Engineer: The target is a putative Activator of Hsp90 ATPase 1 family protein from Rhizobium.

Target sequence: MNSDQLHTLVPSEIRMVRVFAATPEVIFKAWTDPEIMVEWMGPKGFRCVPDKLELRVGGAHRACLISPDGENHWVAGRYLEIDPPSRLRFTHHWEQSDGGISPETIVTVDLVALGGSTEMTFHQGPFSSEASRDGHTGGWQQTFERLALLLERQIEKDR

Starting minibinder: MKIDIDKLSKEELKEILKEGQRRWQDKYGYPPLEENMEKVAEFIAEVYAEENGWDKEELFEKFKKLLE

Co-folded model of the target and the binder:
């Protein structure tokens, strides 16, 4: 092993790739318009209540994800990069009842057109633990299923 | 002085489940998913039974009744 420890531990990260039946502009708006966000943001059974969505670099985002049993889970952060329709980057943490926050991560959403569809690459990290990464993975998987269903309903409605 | 588990009210059990869900989130990094609520309740029962000197299985059964 080299004396400078070139084989240091790599932080845990999420990388997910999904194709959605919508344009990058539609998906970008779903991430950034609170009226649309309420329809899909959060795991199955959660209700999203946006508080802040100041869509500018350095602007705050904050929402409550209300669990099926009525418990509030506040998520917040700040926008780092806003490049419609292709890229959104923001910080992400959970507010805790004791006044603290979870370790901060960075979310990056990249949207690439595939004809009438979009390939979304979702990245989040670094996580402080594998358990935290895995919990977020499960949550985002369910959340993106809701986004897919929302987008399918919009296509049907527009016929 | 520890409270007898059999004297816990329905509302006190609900408060333990609410507080325990936050401890679940601290450990697993995300809010409890609806499909995992029985596993979440088992985790909460283990943590609170140990802290209070209660029987884990008895507390877990009480939680399962609340979740029905």
């Amino acid at each position: 092993m080299n004396s400078d420890q070139l084989h240091t531990l790599v932080p845990s990260e999420i990388r997910m790739v999904r194709v959605f039946a919508a344009t990058p502009e539609v998906i970008f708006k779903a991430w950034t318009d609170p009226e649309i966000m309420v329809e899909w943001m959060g795991p199955k059974g959660f209700r999203c209540v946006p508080d802040k969505l100041e869509l500018r670099v350095g602007g705050a985002h904050r929402a409550c994800l209300i669990s099926p049993d009525g418990e509030n889970h506040w998520v917040a952060g700040r926008y780092l990069e806003i490049d419609p329709p292709s890229r959104l980057r923001f910080t992400h943490h959970w507010e805790q009842s004791d006044g603290g926050i979870s370790p901060e991560t960075i979310v990056t959403v990249d949207l690439v057109a595939l004809g009438g569809s979009t390939e979304m690459t979702f990245h989040q990290g670094p996580f402080s633990s594998e358990a935290s990464r895995d919990g977020h993975t499960g949550g985002w998987q369910q959340t993106f299923e809701r986004l897919a269903l929302l987008l399918e309903r919009q296509i049907e409605k527009d016929r | 002085m520890k409270i007898d588990i059999d004297k816990l009210s329905k509302e006190e059990l609900k408060e333990i489940l609410k507080e325990g869900q936050r401890r679940w989130q601290d450990k697993y990094g995300y809010p409890p998913l609806e499909e995992n609520m029985e596993k979440v309740a088992e985790f909460i029962a283990e943590v609170y039974a140990e802290e209070n000197g209660w029987d884990k299985e008895e507390l877990f059964e009480k939680f399962k009744k609340l979740l029905e």

Analyst: All structures and binding effects here are computed, not measured.

Engineer: Does a candidate with P31L and E34S bind more or less avidly than the starting design?

Analyst: Much more avidly, by prediction, so it becomes the working design. In the binder's loop, L31 keeps proline's contacts with target F46, H73 and W94 and adds P43, plausibly suiting this largely aromatic patch. S34, in helix 2, gives up glutamate's packing on target P68. Elsewhere, binder K18 and Q21 gain contacts while Y30 loses some. Neither substitution can take sole credit.

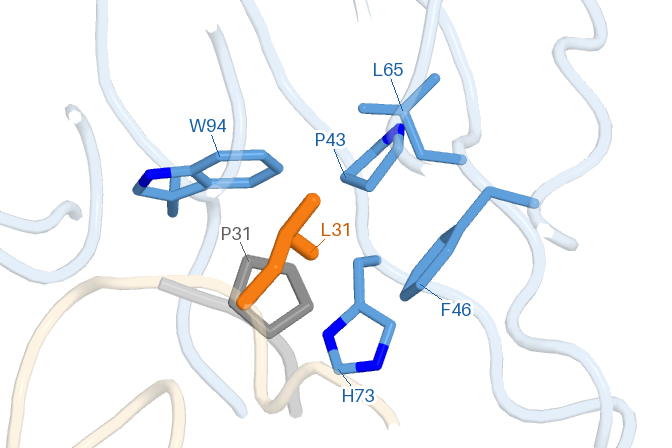
P31L near target P43, F46, H73 and W94, with the old side chain gray, the new one orange and target residues blue. Throughout, dashed lines are the polar contacts of just the one model drawn; a bond that most other predictions lack is treated as absent in the text.

Engineer: Does L33E make a better or a worse binder?

Analyst: A far worse one in the predictions. Loop residue L33 lies against target P43, G138 and G139, and with glutamate no reliable bound structure emerges. That surface probably offers a carboxylate little in exchange for shedding water.

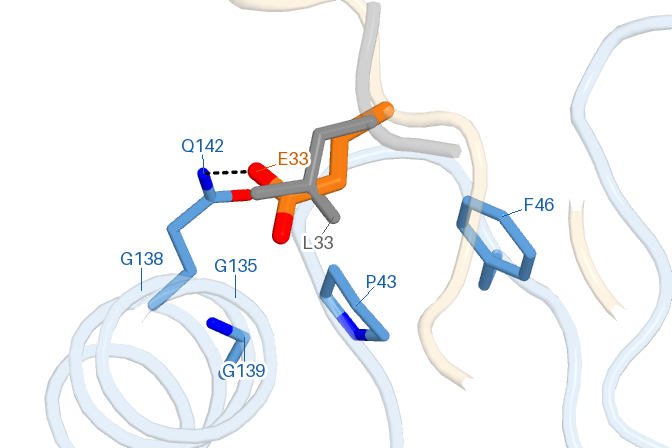
L33E beside target P43, G138 and G139.

Engineer: Would Q21I with E35D be a step backward?

Analyst: Yes, predicted binding worsens sharply, and the binder's placement becomes uncertain. Q21, in helix 1, hydrogen-bonds to target S67 and D69, which isoleucine's side chain cannot do. E35, in helix 2, bonds to target Q142, and aspartate may fall short. Either could be responsible.

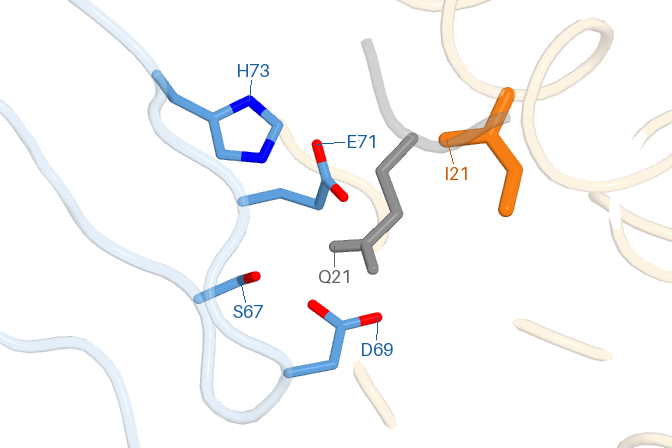
Q21I near target S67, D69 and E71.

Engineer: How does Q25Y change affinity?

Analyst: It is predicted to lower it greatly. Q25, in helix 1, hydrogen-bonds to target H73 and packs against H73 and W94. Tyrosine yields no dependable complex, perhaps because its rigid ring fits poorly there.

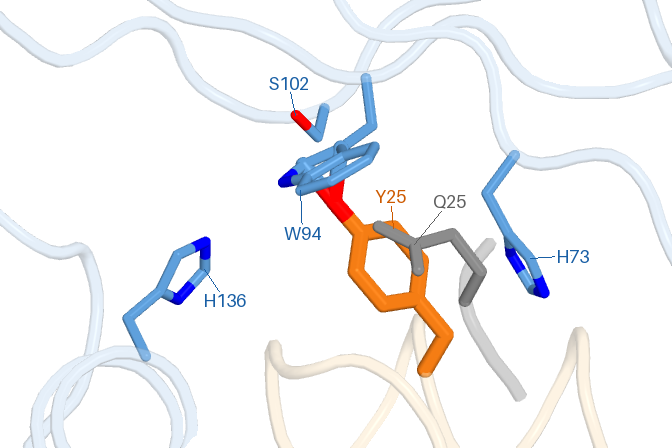
Q25Y near target H73 and W94.

Engineer: Is binding tighter or looser with Y30L and L31Q?

Analyst: Far looser, as modelled, with no convincing docked arrangement. Loop residue Y30 normally covers target A131, S132, G135 and H136. Leucine offers less surface there, while glutamine brings a polar group to L31's aromatic patch. Their effects cannot be separated.

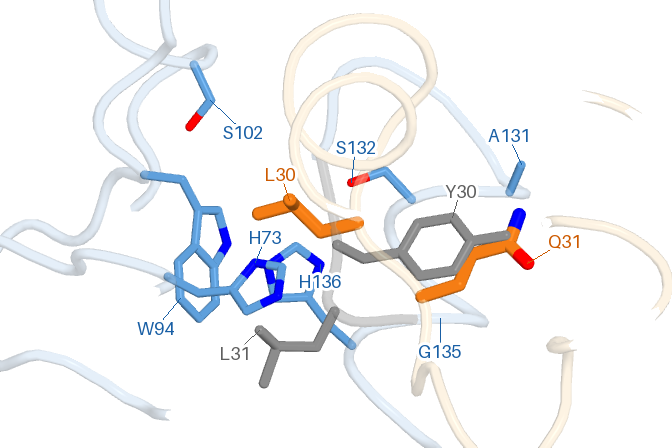
Y30L and L31Q laid onto the earlier design's pose, near target H73, W94, G135 and H136.

Engineer: Is the binder better or worse with Q25W?

Analyst: Much worse, computationally, and again without a trustworthy pose. Tryptophan may be too bulky to take glutamine's place against target H73 and W94. Aromatic neighbours alone do not seem to make a site welcome another ring.

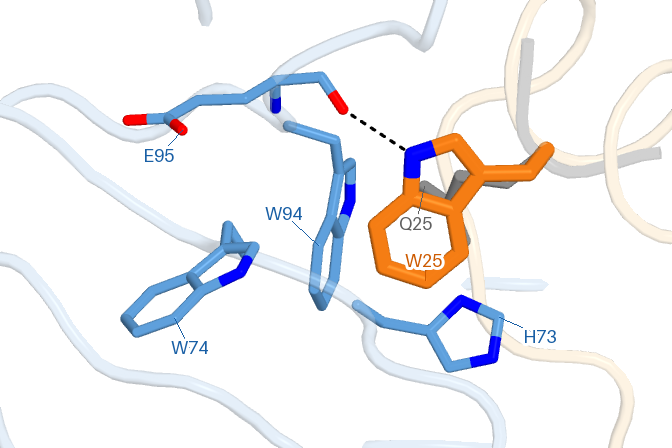
Q25W near target H73 and W94.

Engineer: Would Y30T set the design back?

Analyst: Yes, expected binding falls steeply, and the complex is poorly defined. Small, branched threonine probably cannot cover the target helix from A131 to H136 as tyrosine does.

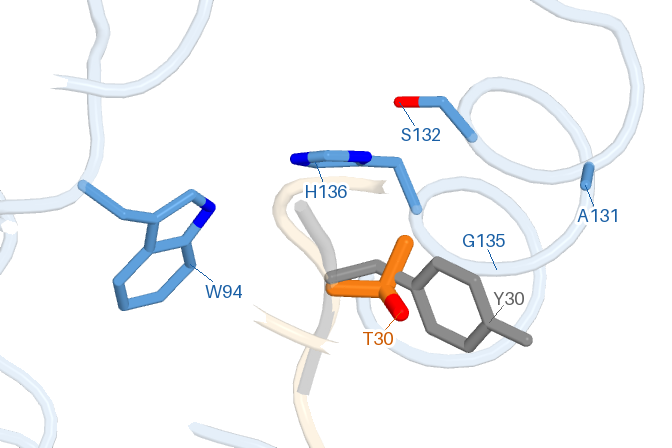
Y30T beside target A131, S132, G135 and H136.

Engineer: What do Y28F and Y30E do to affinity?

Analyst: They greatly reduce predicted affinity, leaving no credible pose. Y28, in helix 1, only grazes target S132, whereas Y30 packs broadly. I suspect trading that ring for a charge matters more, though this candidate cannot prove it.

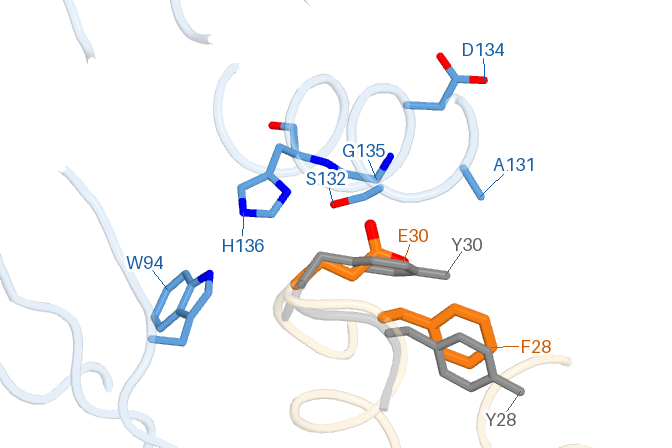
Y28F and Y30E near target S132, G135 and H136.

Engineer: Does G29T bind more or less avidly?

Analyst: Far less avidly, by prediction, with no settled binding geometry. The backbone of loop residue G29 hydrogen-bonds to target W94. Glycine permits turns and close approaches that threonine may obstruct.

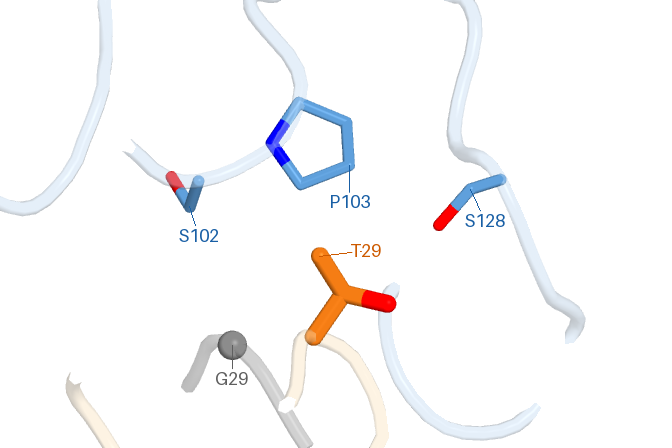
G29T laid onto the earlier design's pose, near target S102, P103 and S128.

Engineer: Does Q21P improve or impair the binder?

Analyst: It severely impairs modelled binding, and the pose becomes unreliable. Proline cannot reproduce glutamine's hydrogen bonds to target S67 and D69, and may disturb its packing on E71. Lacking a backbone NH, it could also distort helix 1.

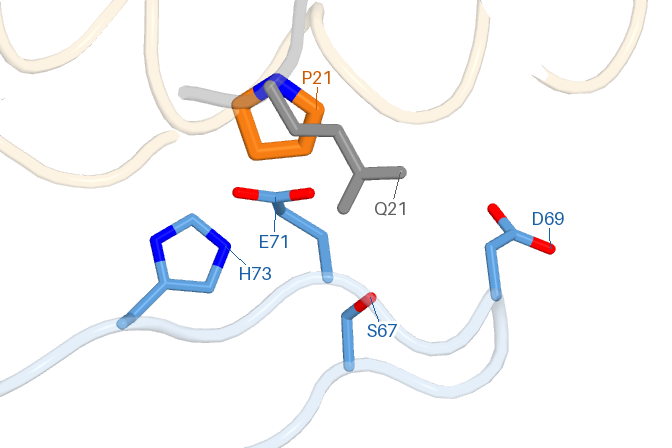
Q21P laid onto the earlier design's pose, near target S67, D69 and E71.

Engineer: Would Y30F with L31F be a step backward?

Analyst: Yes, a large predicted one, with no clear docking. Position 30 keeps a ring for the target helix but loses its hydroxyl, while position 31 grows and may crowd target F46, H73 and W94. The earlier contacts do not reveal which matters.

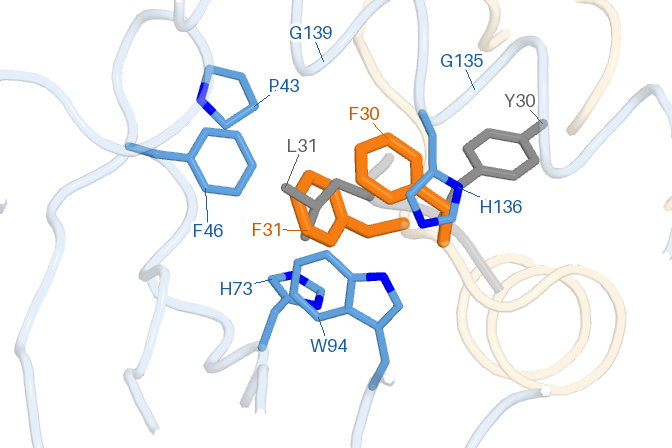
Y30F and L31F near target F46, H73, W94 and H136.

Engineer: How does E35S affect affinity?

Analyst: Computed affinity drops sharply, and the binder finds no dependable position. Serine is probably too short to preserve E35's hydrogen bond to target Q142, although that bond alone hardly explains so large an effect.

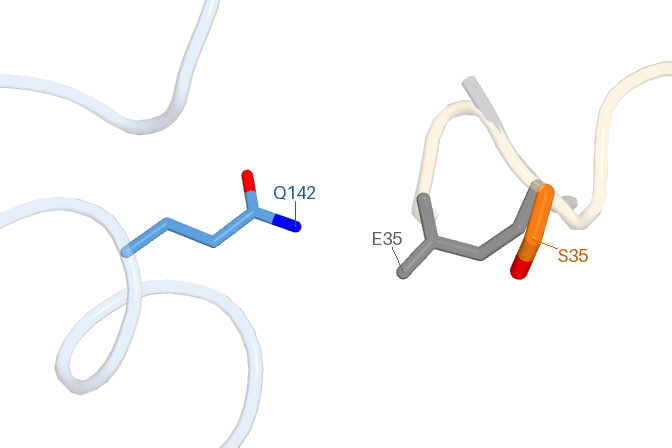
E35S laid onto the earlier design's pose, near target Q142.

Engineer: Does Q25R bind more or less avidly?

Analyst: Much more avidly, by prediction, and it joins the working design. Arginine keeps the hydrogen bond to target H73 and the packing on W94, adding bonds to S97 and the backbones of N72 and E95. Its flexible reach and multiple donors seem well matched to these acceptors. Binder Q21 also gains a bond to target H73, and G29 one to target S132.

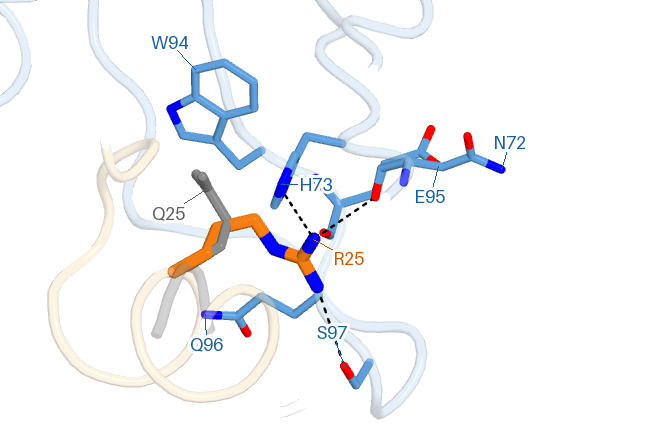
Q25R among target N72, H73, W94, E95 and S97.

Engineer: Does R22L give a better or a worse binder?

Analyst: A far worse one, as modelled. Leucine in this helix 1 position still packs on target E71 but loses arginine's salt bridge, and binder Q21 loses its bonds to target S67 and H73. The charge pair may help hold the helix in place.

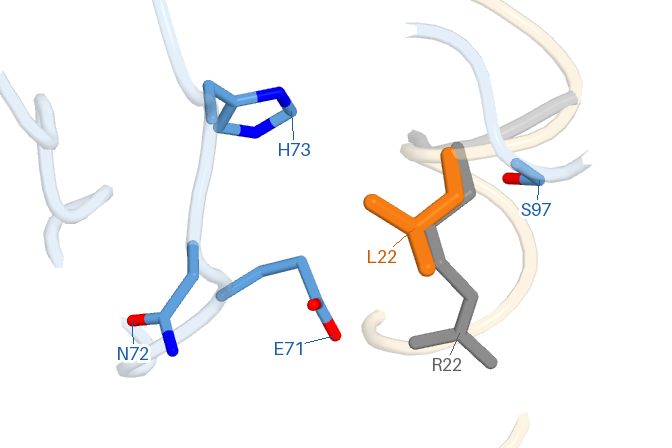
R22L beside target E71.

Engineer: Would L33K be a setback?

Analyst: Yes, predicted binding worsens. Lysine retains the packing on target P43, G138 and G139 and even adds a hydrogen bond to the backbone of G135. The contacts do not explain the loss, but together with glutamate's result it suggests that charge is unwelcome here.

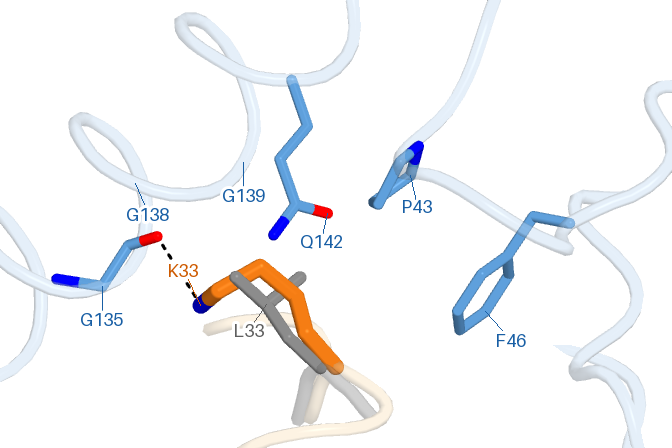
L33K near target P43, G135, G138 and G139.

Engineer: How does E35V change affinity?

Analyst: It lowers the expected affinity. Valine loses the hydrogen bond to target Q142 and makes no lasting contact in its place. As with serine, the likely shortcoming is the lack of a polar group at sufficient reach.

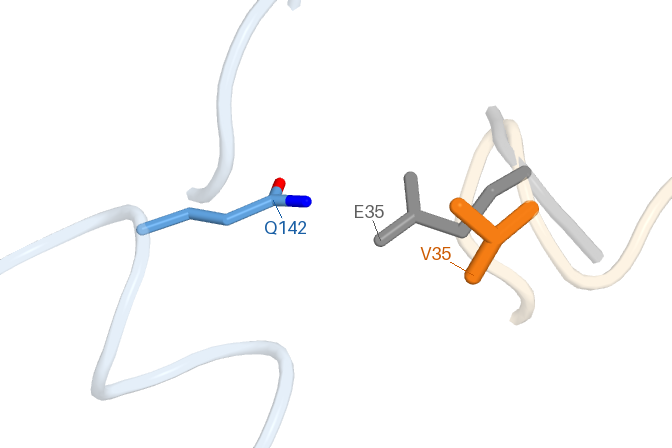
E35V near target Q142.

Engineer: Is binding tighter or looser with L31V?

Analyst: Tighter in the predictions, so V31 enters the working design. Leucine at this stage touches target P43, F46, L65, H73 and W94, while valine keeps only the three aromatics. Lost contacts do not explain a gain; perhaps the compact side chain lets the loop sit more comfortably.

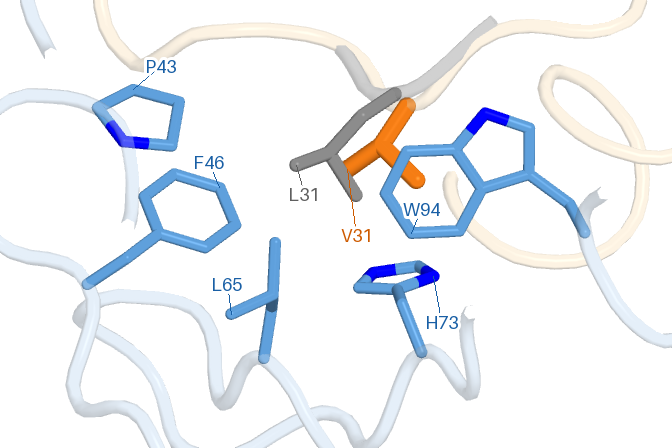
L31V near target P43, F46, L65, H73 and W94.

Engineer: Do Y30N and V31H make a better or a worse binder?

Analyst: A much worse one, computationally, with no reliable complex. Asparagine removes the ring lying on target A131, S132, G135 and H136, and histidine brings bulk and polarity to valine's site against F46, H73 and W94. Both may contribute.

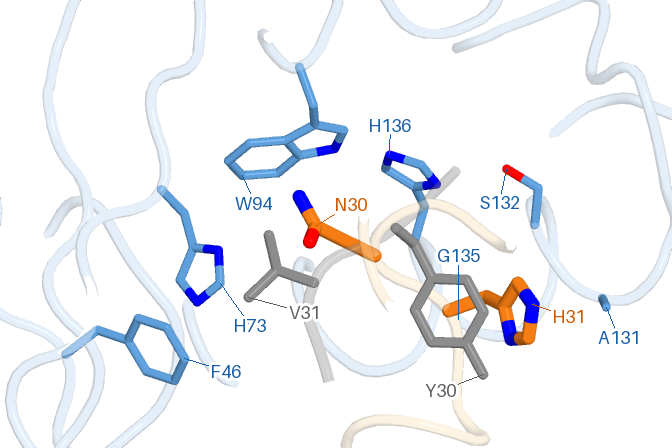
Y30N and V31H laid onto the earlier design's pose, near target F46, H73, W94 and H136.

Engineer: Would R25H be a step backward?

Analyst: Yes, predicted binding worsens greatly. Histidine still bonds to target H73 and packs on W94, but loses arginine's bonds to S97 and the E95 backbone, presumably for lack of reach. Binder Q21 also loses its bond to target H73, and binder D26 its contacts with target Q96.

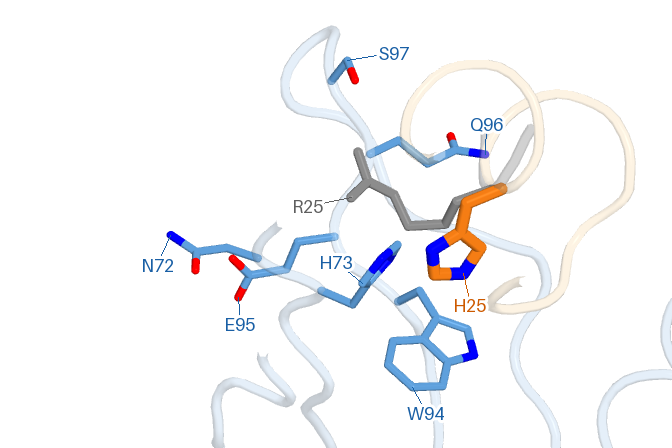
R25H near target H73, W94, E95 and S97.

Engineer: Which design comes out best overall?

Analyst: The one carrying Q25R, P31V and E34S relative to the start. Its predicted binding is far better, and its interface is modelled with confidence.

Its sequence: MKIDIDKLSKEELKEILKEGQRRWRDKYGYVPLSENMEKVAEFIAEVYAEENGWDKEELFEKFKKLLE

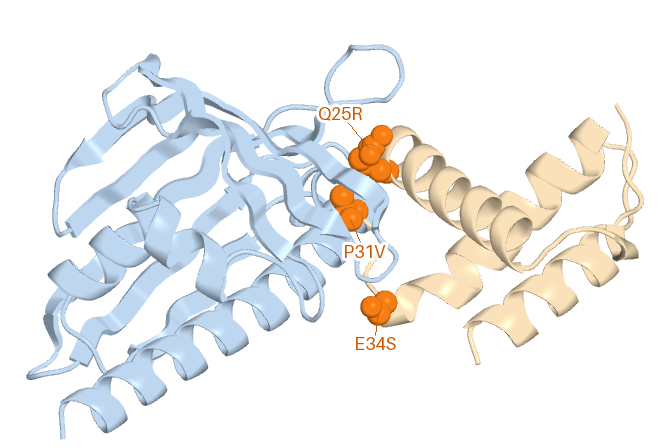
The whole final complex, with the target pale blue, the binder pale orange and side chains that differ from the start as orange spheres.

Engineer: What does this target want from a binder?

Analyst: On the binder's first helix, the predictions favor long polar side chains: Q21 bonding to target S67, D69 and H73, R22 pairing with target E71, and R25 reaching target H73, S97 and the E95 backbone. Binder K18 packs on target G70 and E71, and D26 bonds to target Q96 and S97, though neither is varied here.

In the loop, they favor glycine at 29, tyrosine at 30 against the target helix, compact hydrophobic valine at 31 against target F46, H73 and W94, and leucine at 33 over target P43, G138 and G139. On helix 2, they favor glutamate at 35 to reach target Q142.

They argue against proline at 21, losing the positive charge at 22, rings at 25, charges at 33 and short side chains at 30 or 35. Extra contacts alone do not ensure better predicted binding.